The target is a DUF6471 domain-containing protein from Pseudomonadota.

Target sequence: MALDLEEWQKGASKMLKAELLDNDCSYKELSRKLERIGVKYDYRALANRINRGTFSAAFLLQCLVALGVRRLDVPEALIYHFKEQQ

Starting antibody Fv, with VH and VL each numbered sequentially: VH: QVHLVQSGAEVKEPGSSVTVSCKASGGTFSDYGFSWVRQAPGQGLEWMGGIRSIRGRTTSAQRFQGRVTFTADESTTTVYMDLSSLRSDDTAVYYCARAGIIVDGLDFPGSLGILGSWGQGTLVTVSS VL: EIVMTQSPATLSLSSGERATLSCRASRSIIDDLAWYQQKPGQAPRLLIYDASSRATGFSARFAGSGSGTEFTLTISSLQSEDSAIYYCQQYLEKSTLTFGQGTKVEIK

The predicted pose of the binder on its target:
């Protein structure tokens, strides 16, 4: 039972949004934090990219470093959907 | 478009506690923080604190520390505010508000701060 | 804590006049400022966010401006339905959100 690409992208979006919420960080604040580490992103462009869930792993790393996040949890729904051990 | 529906008015005695509930419907619950703001009769707005629904983290304004507790129930999409050791100057309308906005169909979840959607308010009267 | 101070306390103007409401922060909040409109017996409504961005459902007669410590809400051509109390609120300091004390706008 496979998830389509859009479902994976929603999972990625939710994962990063959870980190933003946990850090009380709006997209505008994230834009400010990224600029402090030399990464320029307009906050409307950030909103678009994060909402779609189509961002690269490099972009994800930039966001996590900007937030000061050291550990990232994979969404539980994705983990339980695919049980590969029997 | 989220709707926030709060529990009904309450009359309380000094020293007791009150719980105000706030049910969110018609929108995403887990991506947003919820703030509580109160307004005493004839007075301005006072932020009490809030909760982030996804991990249950809370922040309380300093003047309410030790007296207020915020909780969330994701299964019922409901947030709660418990205020203890009530006194007459706690008489107020208590609002819940969901932080964040939607602009041009894009979701802008916020911190606890941009209060884009408000409940109808719950009057809590503490008798003298 | 960031103290938000609004002026004037009450603004009484005729229909069609221009209202100017001021909000001052005790230290820079960049542009992390919201304005709310509250009519009697109702919950507040978000009017302006990020100092100058208008919320959905409000006329272009409402305009927010400012940055740093000084902010202004302008209501061009006042209408009877604009009679309300207007609050500014900062959200730069995440652990302690604060509101101004409000400006009451009365229309004749």
């Amino acid at each position: 039972m496979a998830l389509d690409l859009e479902e994976w992208q929603k999972g990625a979006s939710k994962m990063l949004k959870a980190e933003l919420l946990d850090n009380d960080c709006s997209y505008k604040e994230l834009s400010r934090k990224l600029e402090r580490i030399g990464v320029k992103y307009d906050y409307r462009a950030l909103a678009n990219r994060i909402n779609r869930g189509t961002f690269s792993a490099a972009f994800l790393l930039q966001c996590l470093v900007a937030l000061g996040v050291r550990r990232l949890d994979v969404p539980e729904a994705l983990i339980y959907h695919f049980k590969e051990q029997q | 478009q989220v709707h926030l529906v709060q529990s009904g008015a309450e009359v309380k005695e000094p020293g007791s506690s009150v719980t105000v509930s706030c049910k969110a419907s018609g929108g995403t619950f887990s991506d947003y923080g919820f703030s509580w703001v109160r307004q005493a009769p004839g007075q301005g707005l006072e932020w009490m604190g809030g909760i982030r629904s996804i991990r249950g983290r809370t922040t309380s304004a300093q003047r309410f520390q030790g007296r207020v507790t915020f909780t969330a129930d994701e299964s019922t999409t409901t947030v709660y505010m418990d205020l203890s050791s009530l006194r007459s100057d706690d008489t107020a309308v208590y609002y819940c508000a969901r932080a964040g906005i939607i602009v041009d169909g894009l979701d802008f979840p916020g911190s606890l701060g941009i209060l884009g959607s408000w409940g109808q308010g719950t009057l809590v009267t503490v008798s003298s | 804590e960031i103290v938000m101070t609004q002026s004037p306390a009450t603004l009484s103007l005729s229909s069609g006049e221009r209202a100017t409401l001021s909000c001052r922060a005790s230290r820079s909040i960049i542009d992390d400022l919201a304005w709310y409109q509250q009519k009697p017996g109702q919950a507040p409504r978000l009017l302006i966010y990020d100092a100058s961005s208008r919320a959905t459902g409000f006329s272009a007669r409402f305009a927010g401006s400012g940055s740093g410590t000084e902010f202004t809400l302008t209501i061009s051509s006042l209408q009877s339905e604009d009679s309300a109390i207007y609050y500014c609120q900062q959200y730069l300091e995440k652990s302690t959100l604060t509101f101004g004390q409000g400006t009451k706008v009365e229309i004749k």

All structures and binding effects here are computed predictions, untested by experiment.

## Step 1: VL I30R

Problem: VL Ile30 grazes target Arg32. What does I30R do?

Solution: It ranks better and becomes the baseline, the design on which further substitutions are made. Arg30 forms a salt bridge with target Glu29 and packs against Arg32, which probably outweighs repulsion from the target's Arg32 and Arg36.

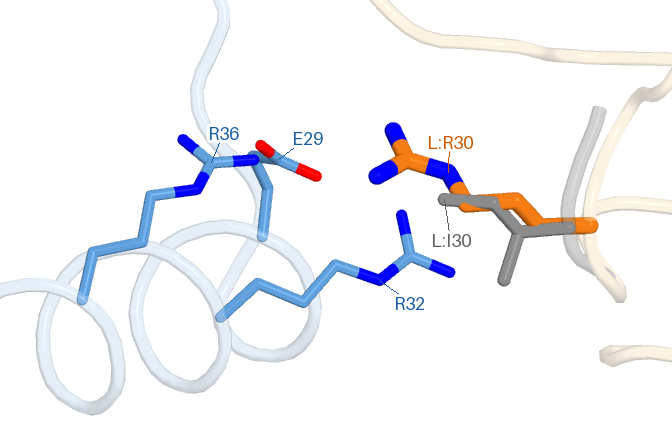
VL I30R, old side chain gray and new orange, with target Glu29, Arg32 and Arg36 in blue. Each close-up shows one of several predicted models, with close polar atoms joined by dashes; only those that persist from model to model count as bonds in the text.

## Step 2: VH R55V+D107W

Problem: VH Arg55 pairs with target Asp22, while VH Asp107 pairs with target Lys17 and makes a backbone hydrogen bond to Asn51. How does R55V+D107W fare?

Solution: It ranks far worse and is dropped. No reliable pose emerges; losing both salt bridges may be responsible.

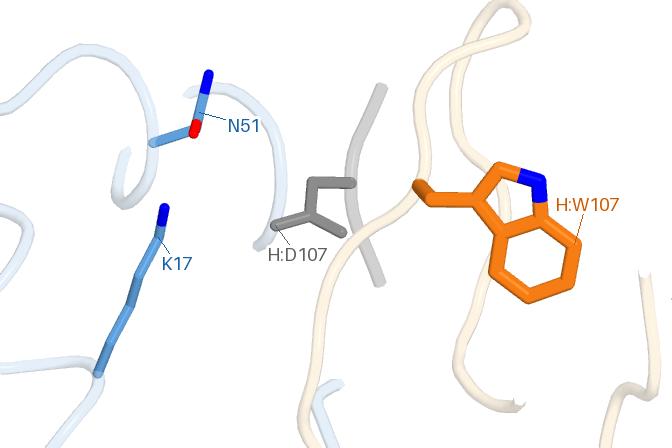
VH D107W with target Lys17 and Asn51.

## Step 3: VL R30W

Problem: VL Arg30 pairs with target Glu29 and rests against Arg32. What about R30W?

Solution: This is a far poorer predicted binder, so arginine stays. The pose is uncertain, but tryptophan's bulk and lack of charge are plausible causes.

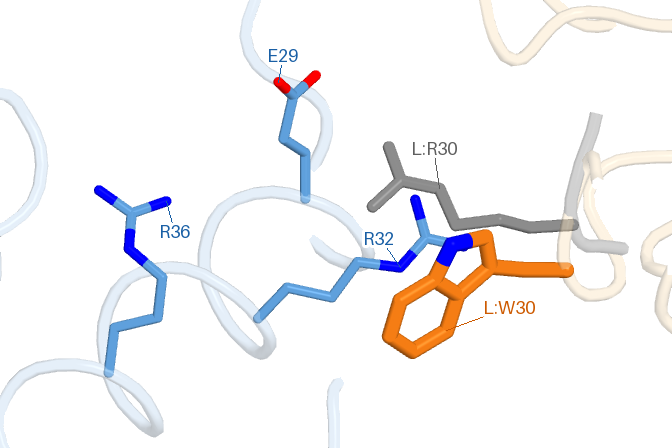
VL R30W with target Glu29, Arg32 and Arg36.

## Step 4: VH G110Y

Problem: VH Gly110, in CDR-H3, only brushes target Leu21. What follows from G110Y?

Solution: The design ranks better, and tyrosine joins the baseline. It packs against target Ser26, apparently covering surface that glycine cannot reach.

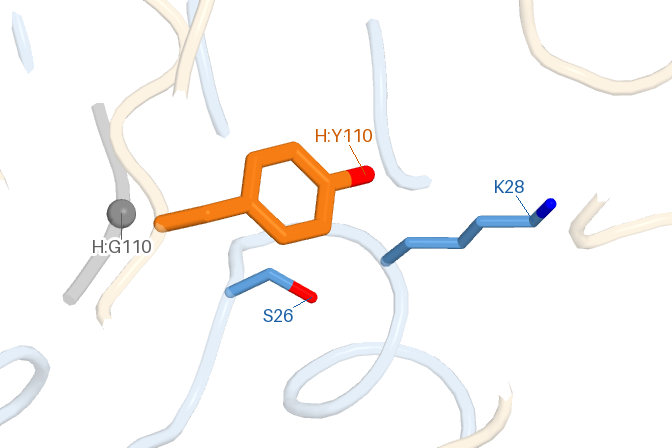
VH G110Y with target Ser26 and Lys28.

## Step 5: VH R55L+R57K

Problem: In CDR-H2, VH Arg55 pairs with target Asp22. VH Arg57 pairs with target Asp24 and hydrogen-bonds to the backbone of Leu21 and Asp22. How does R55L+R57K compare?

Solution: It ranks worse, and both arginines remain. Leu55 makes no lasting contact, and Lys57 scarcely reaches target Asp22. This acidic patch seems to suit arginine's reach and multiple hydrogen-bond donors, though the two effects cannot be separated.

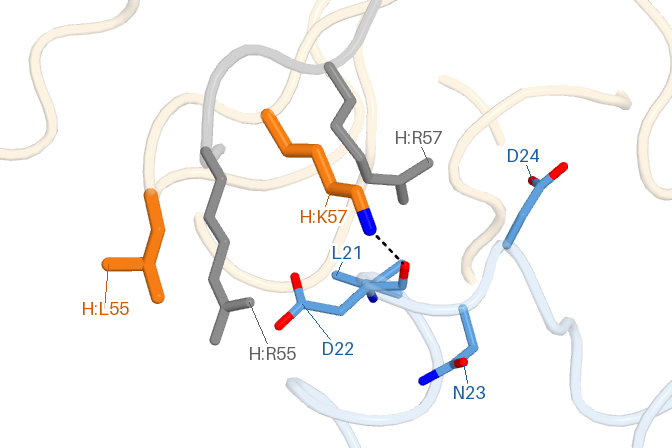
VH R55L+R57K with target Leu21, Asp22, Asn23 and Asp24.

## Step 6: VH S53P+V103I

Problem: VH Ser53 lies against target Leu21, while VH Val103 has no consistent contact. What does S53P+V103I change?

Solution: The result is a better predicted binder, and both substitutions carry forward. Pro53 has no steady partner and Ile103 just brushes target Arg44, which explains little. The benefit may be indirect: VH Asp31, Arg52 and Arg55 gain contacts with target Lys17, Leu21 and Glu19, respectively.

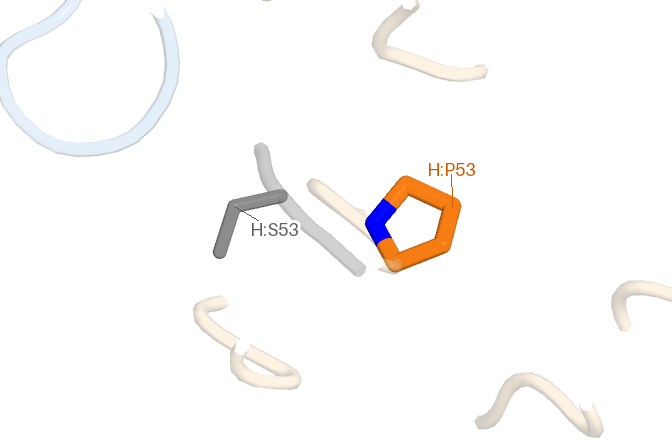
VH S53P, with the old binder overlaid on the new pose.

## Step 7: VH F108V+Y110G

Problem: VH Phe108 nestles among target Tyr27, Tyr43, Arg44 and Ala47, and VH Tyr110 meets target Ser26. What happens with F108V+Y110G?

Solution: The pair ranks far worse and is discarded. There is no dependable pose, but removing both rings probably strips away much of CDR-H3's packing.

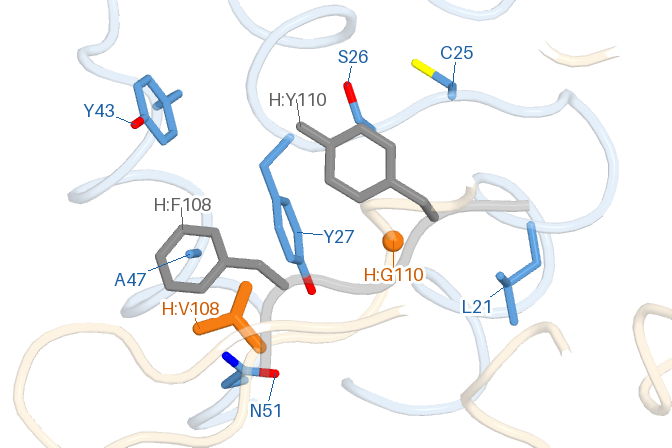
VH F108V+Y110G with target Leu21, Cys25, Ser26, Tyr27, Tyr43, Ala47 and Asn51.

## Step 8: VH Y110F

Problem: VH Tyr110 rests on target Ser26. What if Y110F removes its hydroxyl?

Solution: Phenylalanine ranks worse, so tyrosine stays. The ring still meets Ser26, while VH Asp31 loses its packing against target Lys17. The hydroxyl seems useful, though the contacts do not show why.

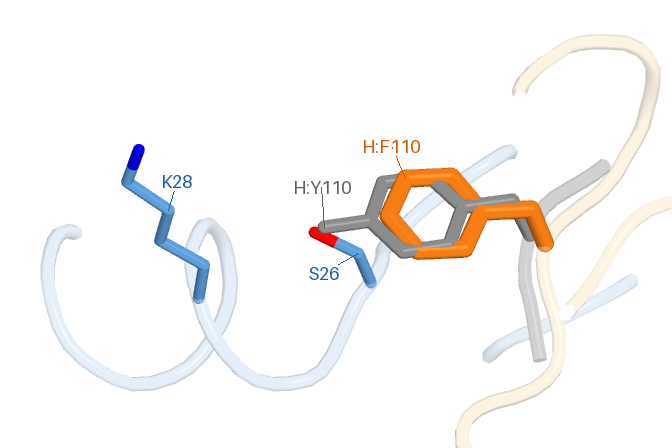
VH Y110F with target Ser26 and Lys28.

## Step 9: VL D31N

Problem: VL Asp31 forms salt bridges with target Lys28 and Arg32. Does neutralizing it with D31N matter?

Solution: The ranking is about the same, and the baseline stands. Asn31 hydrogen-bonds to Lys28, and VH Arg57 gains a salt bridge with target Asp22, perhaps compensating.

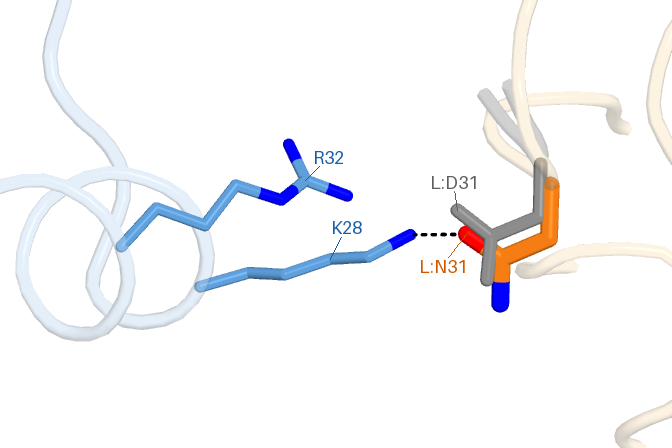
VL D31N with target Lys28 and Arg32.

## Step 10: VH Y32D

Problem: VH Tyr32, in CDR-H1, makes glancing contact with target Leu21. Where does Y32D rank?

Solution: It ranks far worse and is rejected. The pose is unresolved, and so slight a contact cannot explain the drop. The tyrosine might support the antibody's own loops.

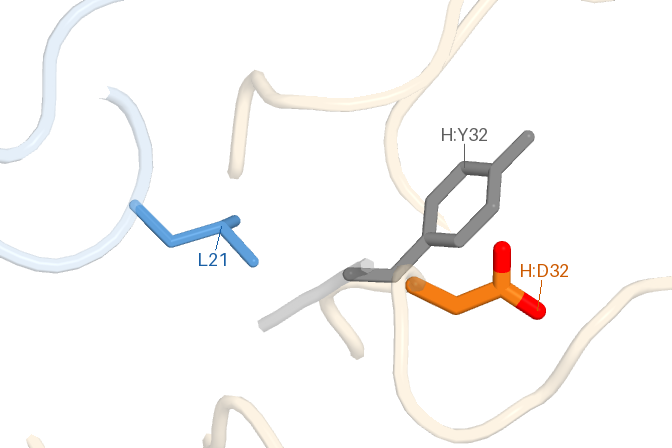
VH Y32D with target Leu21.

## Step 11: VH Y110K

Problem: VH Tyr110 packs against target Ser26. How does the flexible, positive side chain of Y110K do?

Solution: It makes a far poorer predicted binder, leaving the baseline unchanged. Lysine still reaches Ser26, but amid other shifts VH Arg52 loses its salt bridge with target Asp24. Losing the ring and adding positive charge near target Lys28 may both hurt.

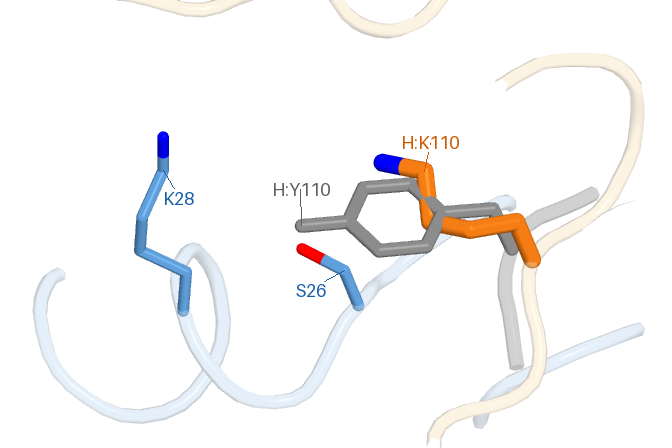
VH Y110K with target Ser26 and Lys28.

## Step 12: VH S30E

Problem: VH Ser30 skims target Lys14 and Leu21. What does an acid do here, through S30E?

Solution: Predicted binding is essentially unchanged, and serine stays. Glutamate also only skims those residues, forming no salt bridge.

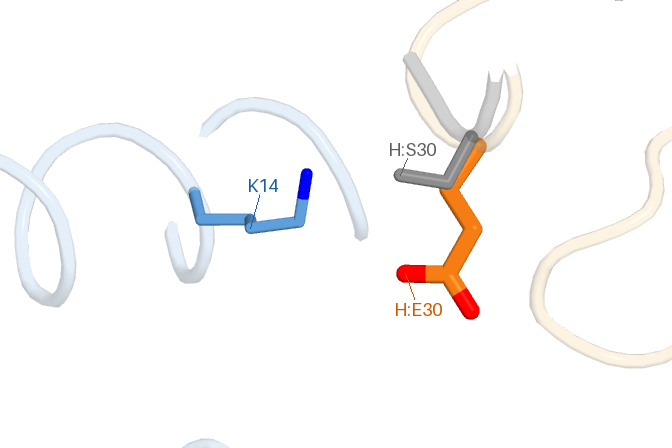
VH S30E with target Lys14.

## Step 13: VH I54V+L106V

Problem: VH Ile54 contacts target Ala18, and VH Leu106 contacts target Asn48 and Asn51. What comes of shortening both with I54V+L106V?

Solution: This design ranks better and becomes the baseline. Val54 packs against target Ala18 and Leu21, while Val106 shifts to target Ala47. A closer nonpolar fit at either site could explain the gain.

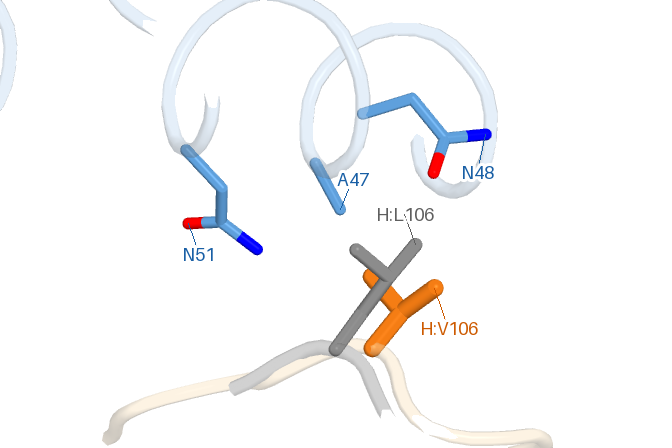
VH L106V with target Ala47, Asn48 and Asn51.

## Step 14: VH R55N+Y110Q

Problem: VH Arg55 bridges target Glu19 and Asp22, and VH Tyr110 lies on target Ser26. How does R55N+Y110Q perform?

Solution: It ranks far worse and is set aside. Asn55 hydrogen-bonds to Asp22, and Gln110 still touches Ser26, but these amides probably make poor replacements for a charge and a ring. Neither can be blamed alone.

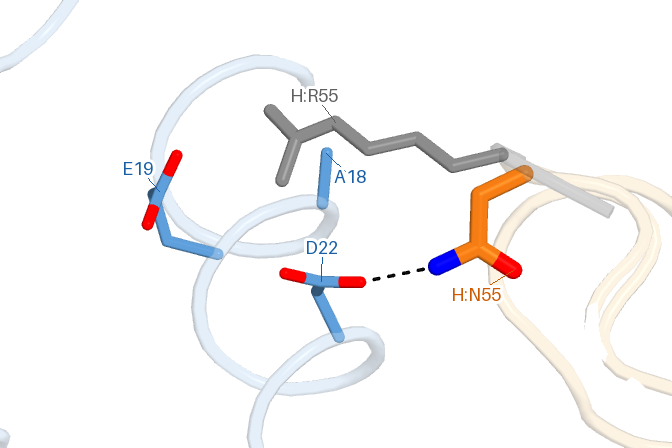
VH R55N with target Ala18, Glu19 and Asp22.

## Step 15: VH V106L

Problem: VH Val106 sits against target Ala47. What does restoring leucine with V106L do?

Solution: The two rank about equally, and valine remains. Leucine contacts target Ala47 and Asn48. Since either side chain serves, I54V probably supplies the gain in step 13.

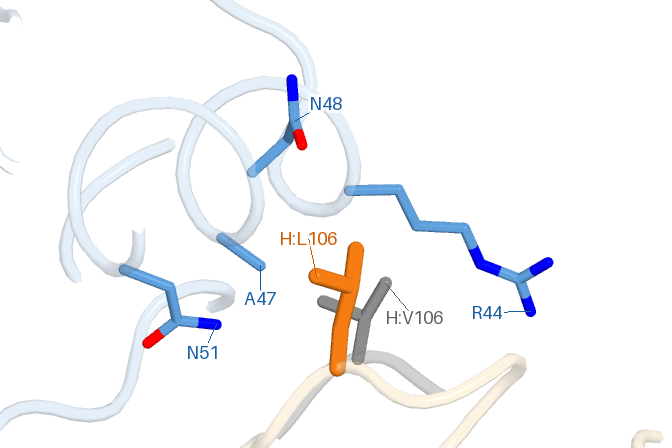
VH V106L with target Arg44, Ala47, Asn48 and Asn51.

## Step 16: VH S30D

Problem: VH Ser30 still lightly touches target Lys14 and Leu21. What about the shorter acid, S30D?

Solution: It ranks roughly level with the baseline and is not kept. Asp30 does form a salt bridge with Lys14, but the cost of shedding water may cancel the attraction.

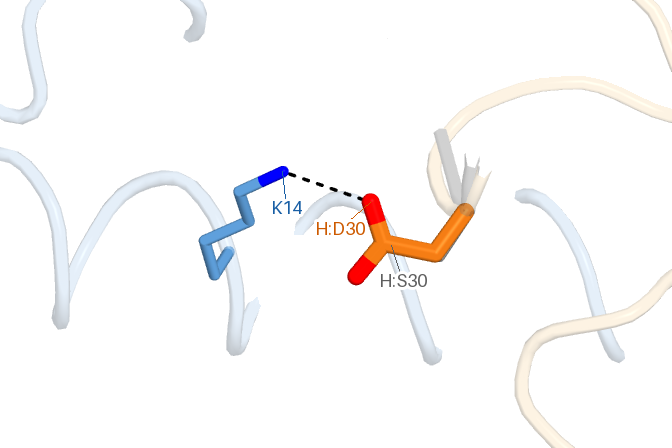
VH S30D with target Lys14.

## Step 17: VH Y32I+F108G

Problem: VH Tyr32 grazes target Leu21, while VH Phe108 contacts target Tyr27, Tyr43, Arg44 and Ala47. What is the effect of Y32I+F108G?

Solution: The variant is a far poorer predicted binder and is dropped. Ile32 still grazes Leu21, but Gly108 retains only a faint contact with Tyr27. Lost aromatic packing is a likely cause, although Y32I may contribute.

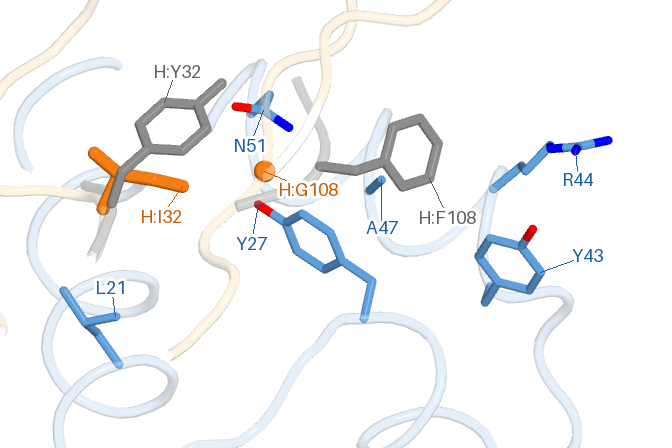
VH Y32I+F108G with target Leu21, Tyr27, Tyr43, Arg44, Ala47 and Asn51.

## Step 18: VH F108Y+Y110F

Problem: VH Phe108 occupies that same patch, and VH Tyr110 covers target Ser26. What if F108Y+Y110F moves the hydroxyl from one ring to the other?

Solution: The swap ranks worse, so the baseline holds. Phe110 keeps Ser26, but Tyr108 loses target Arg44 and VH Val106 loses target Ala47. Because Y110F alone also ranks worse, the effect of F108Y is unclear.

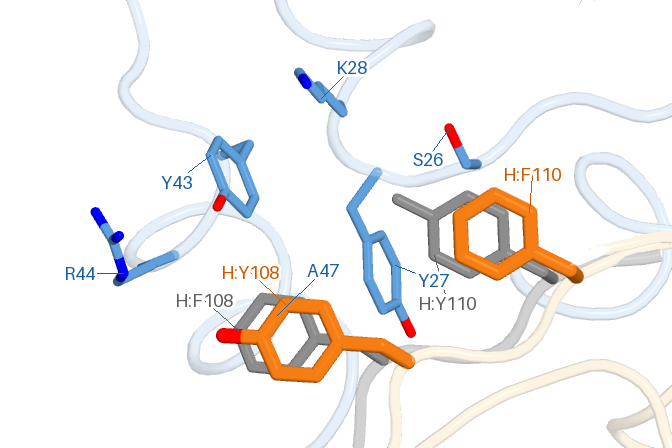
VH F108Y+Y110F with target Ser26, Tyr27, Lys28, Tyr43, Arg44 and Ala47.

## The final design

The best design comes from step 13 and ranks far better than the start, with a confidently modeled interface. It carries VL I30R and VH S53P+I54V+V103I+L106V+G110Y.

Final sequences: VH: QVHLVQSGAEVKEPGSSVTVSCKASGGTFSDYGFSWVRQAPGQGLEWMGGIRPVRGRTTSAQRFQGRVTFTADESTTTVYMDLSSLRSDDTAVYYCARAGIIIDGVDFPYSLGILGSWGQGTLVTVSS VL: EIVMTQSPATLSLSSGERATLSCRASRSIRDDLAWYQQKPGQAPRLLIYDASSRATGFSARFAGSGSGTEFTLTISSLQSEDSAIYYCQQYLEKSTLTFGQGTKVEIK

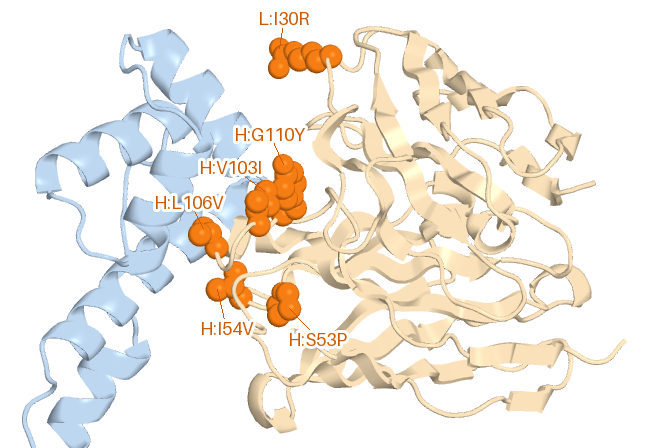
The final complex, with the target pale blue, the binder pale orange and substituted side chains as orange spheres.

## What this target wants

The predictions favor two aromatics in CDR-H3: VH Phe108 against target Tyr27, Tyr43, Arg44 and Ala47, and VH Tyr110, hydroxyl included, against target Ser26. Compact VH Val54 appears to suit target Ala18 and Leu21, while VH 106 accepts valine or leucine.

They also favor arginines facing the target's acids: VH Arg52, Arg55 and Arg57 across Glu19, Asp22 and Asp24, and VL Arg30 at Glu29. VL Asp31, Asp32 and Asp50 meet the target's basic Lys28 and Arg32 patch. Not every salt bridge improves the ranking, however: removing the charge at VL 31 or adding one at VH 30 changes little.

The modeled results argue against shrinking the CDR-H3 aromatics, replacing VH Arg55 and Arg57 together, or introducing lysine at VH 110, aspartate at VH 32 or tryptophan at VL 30.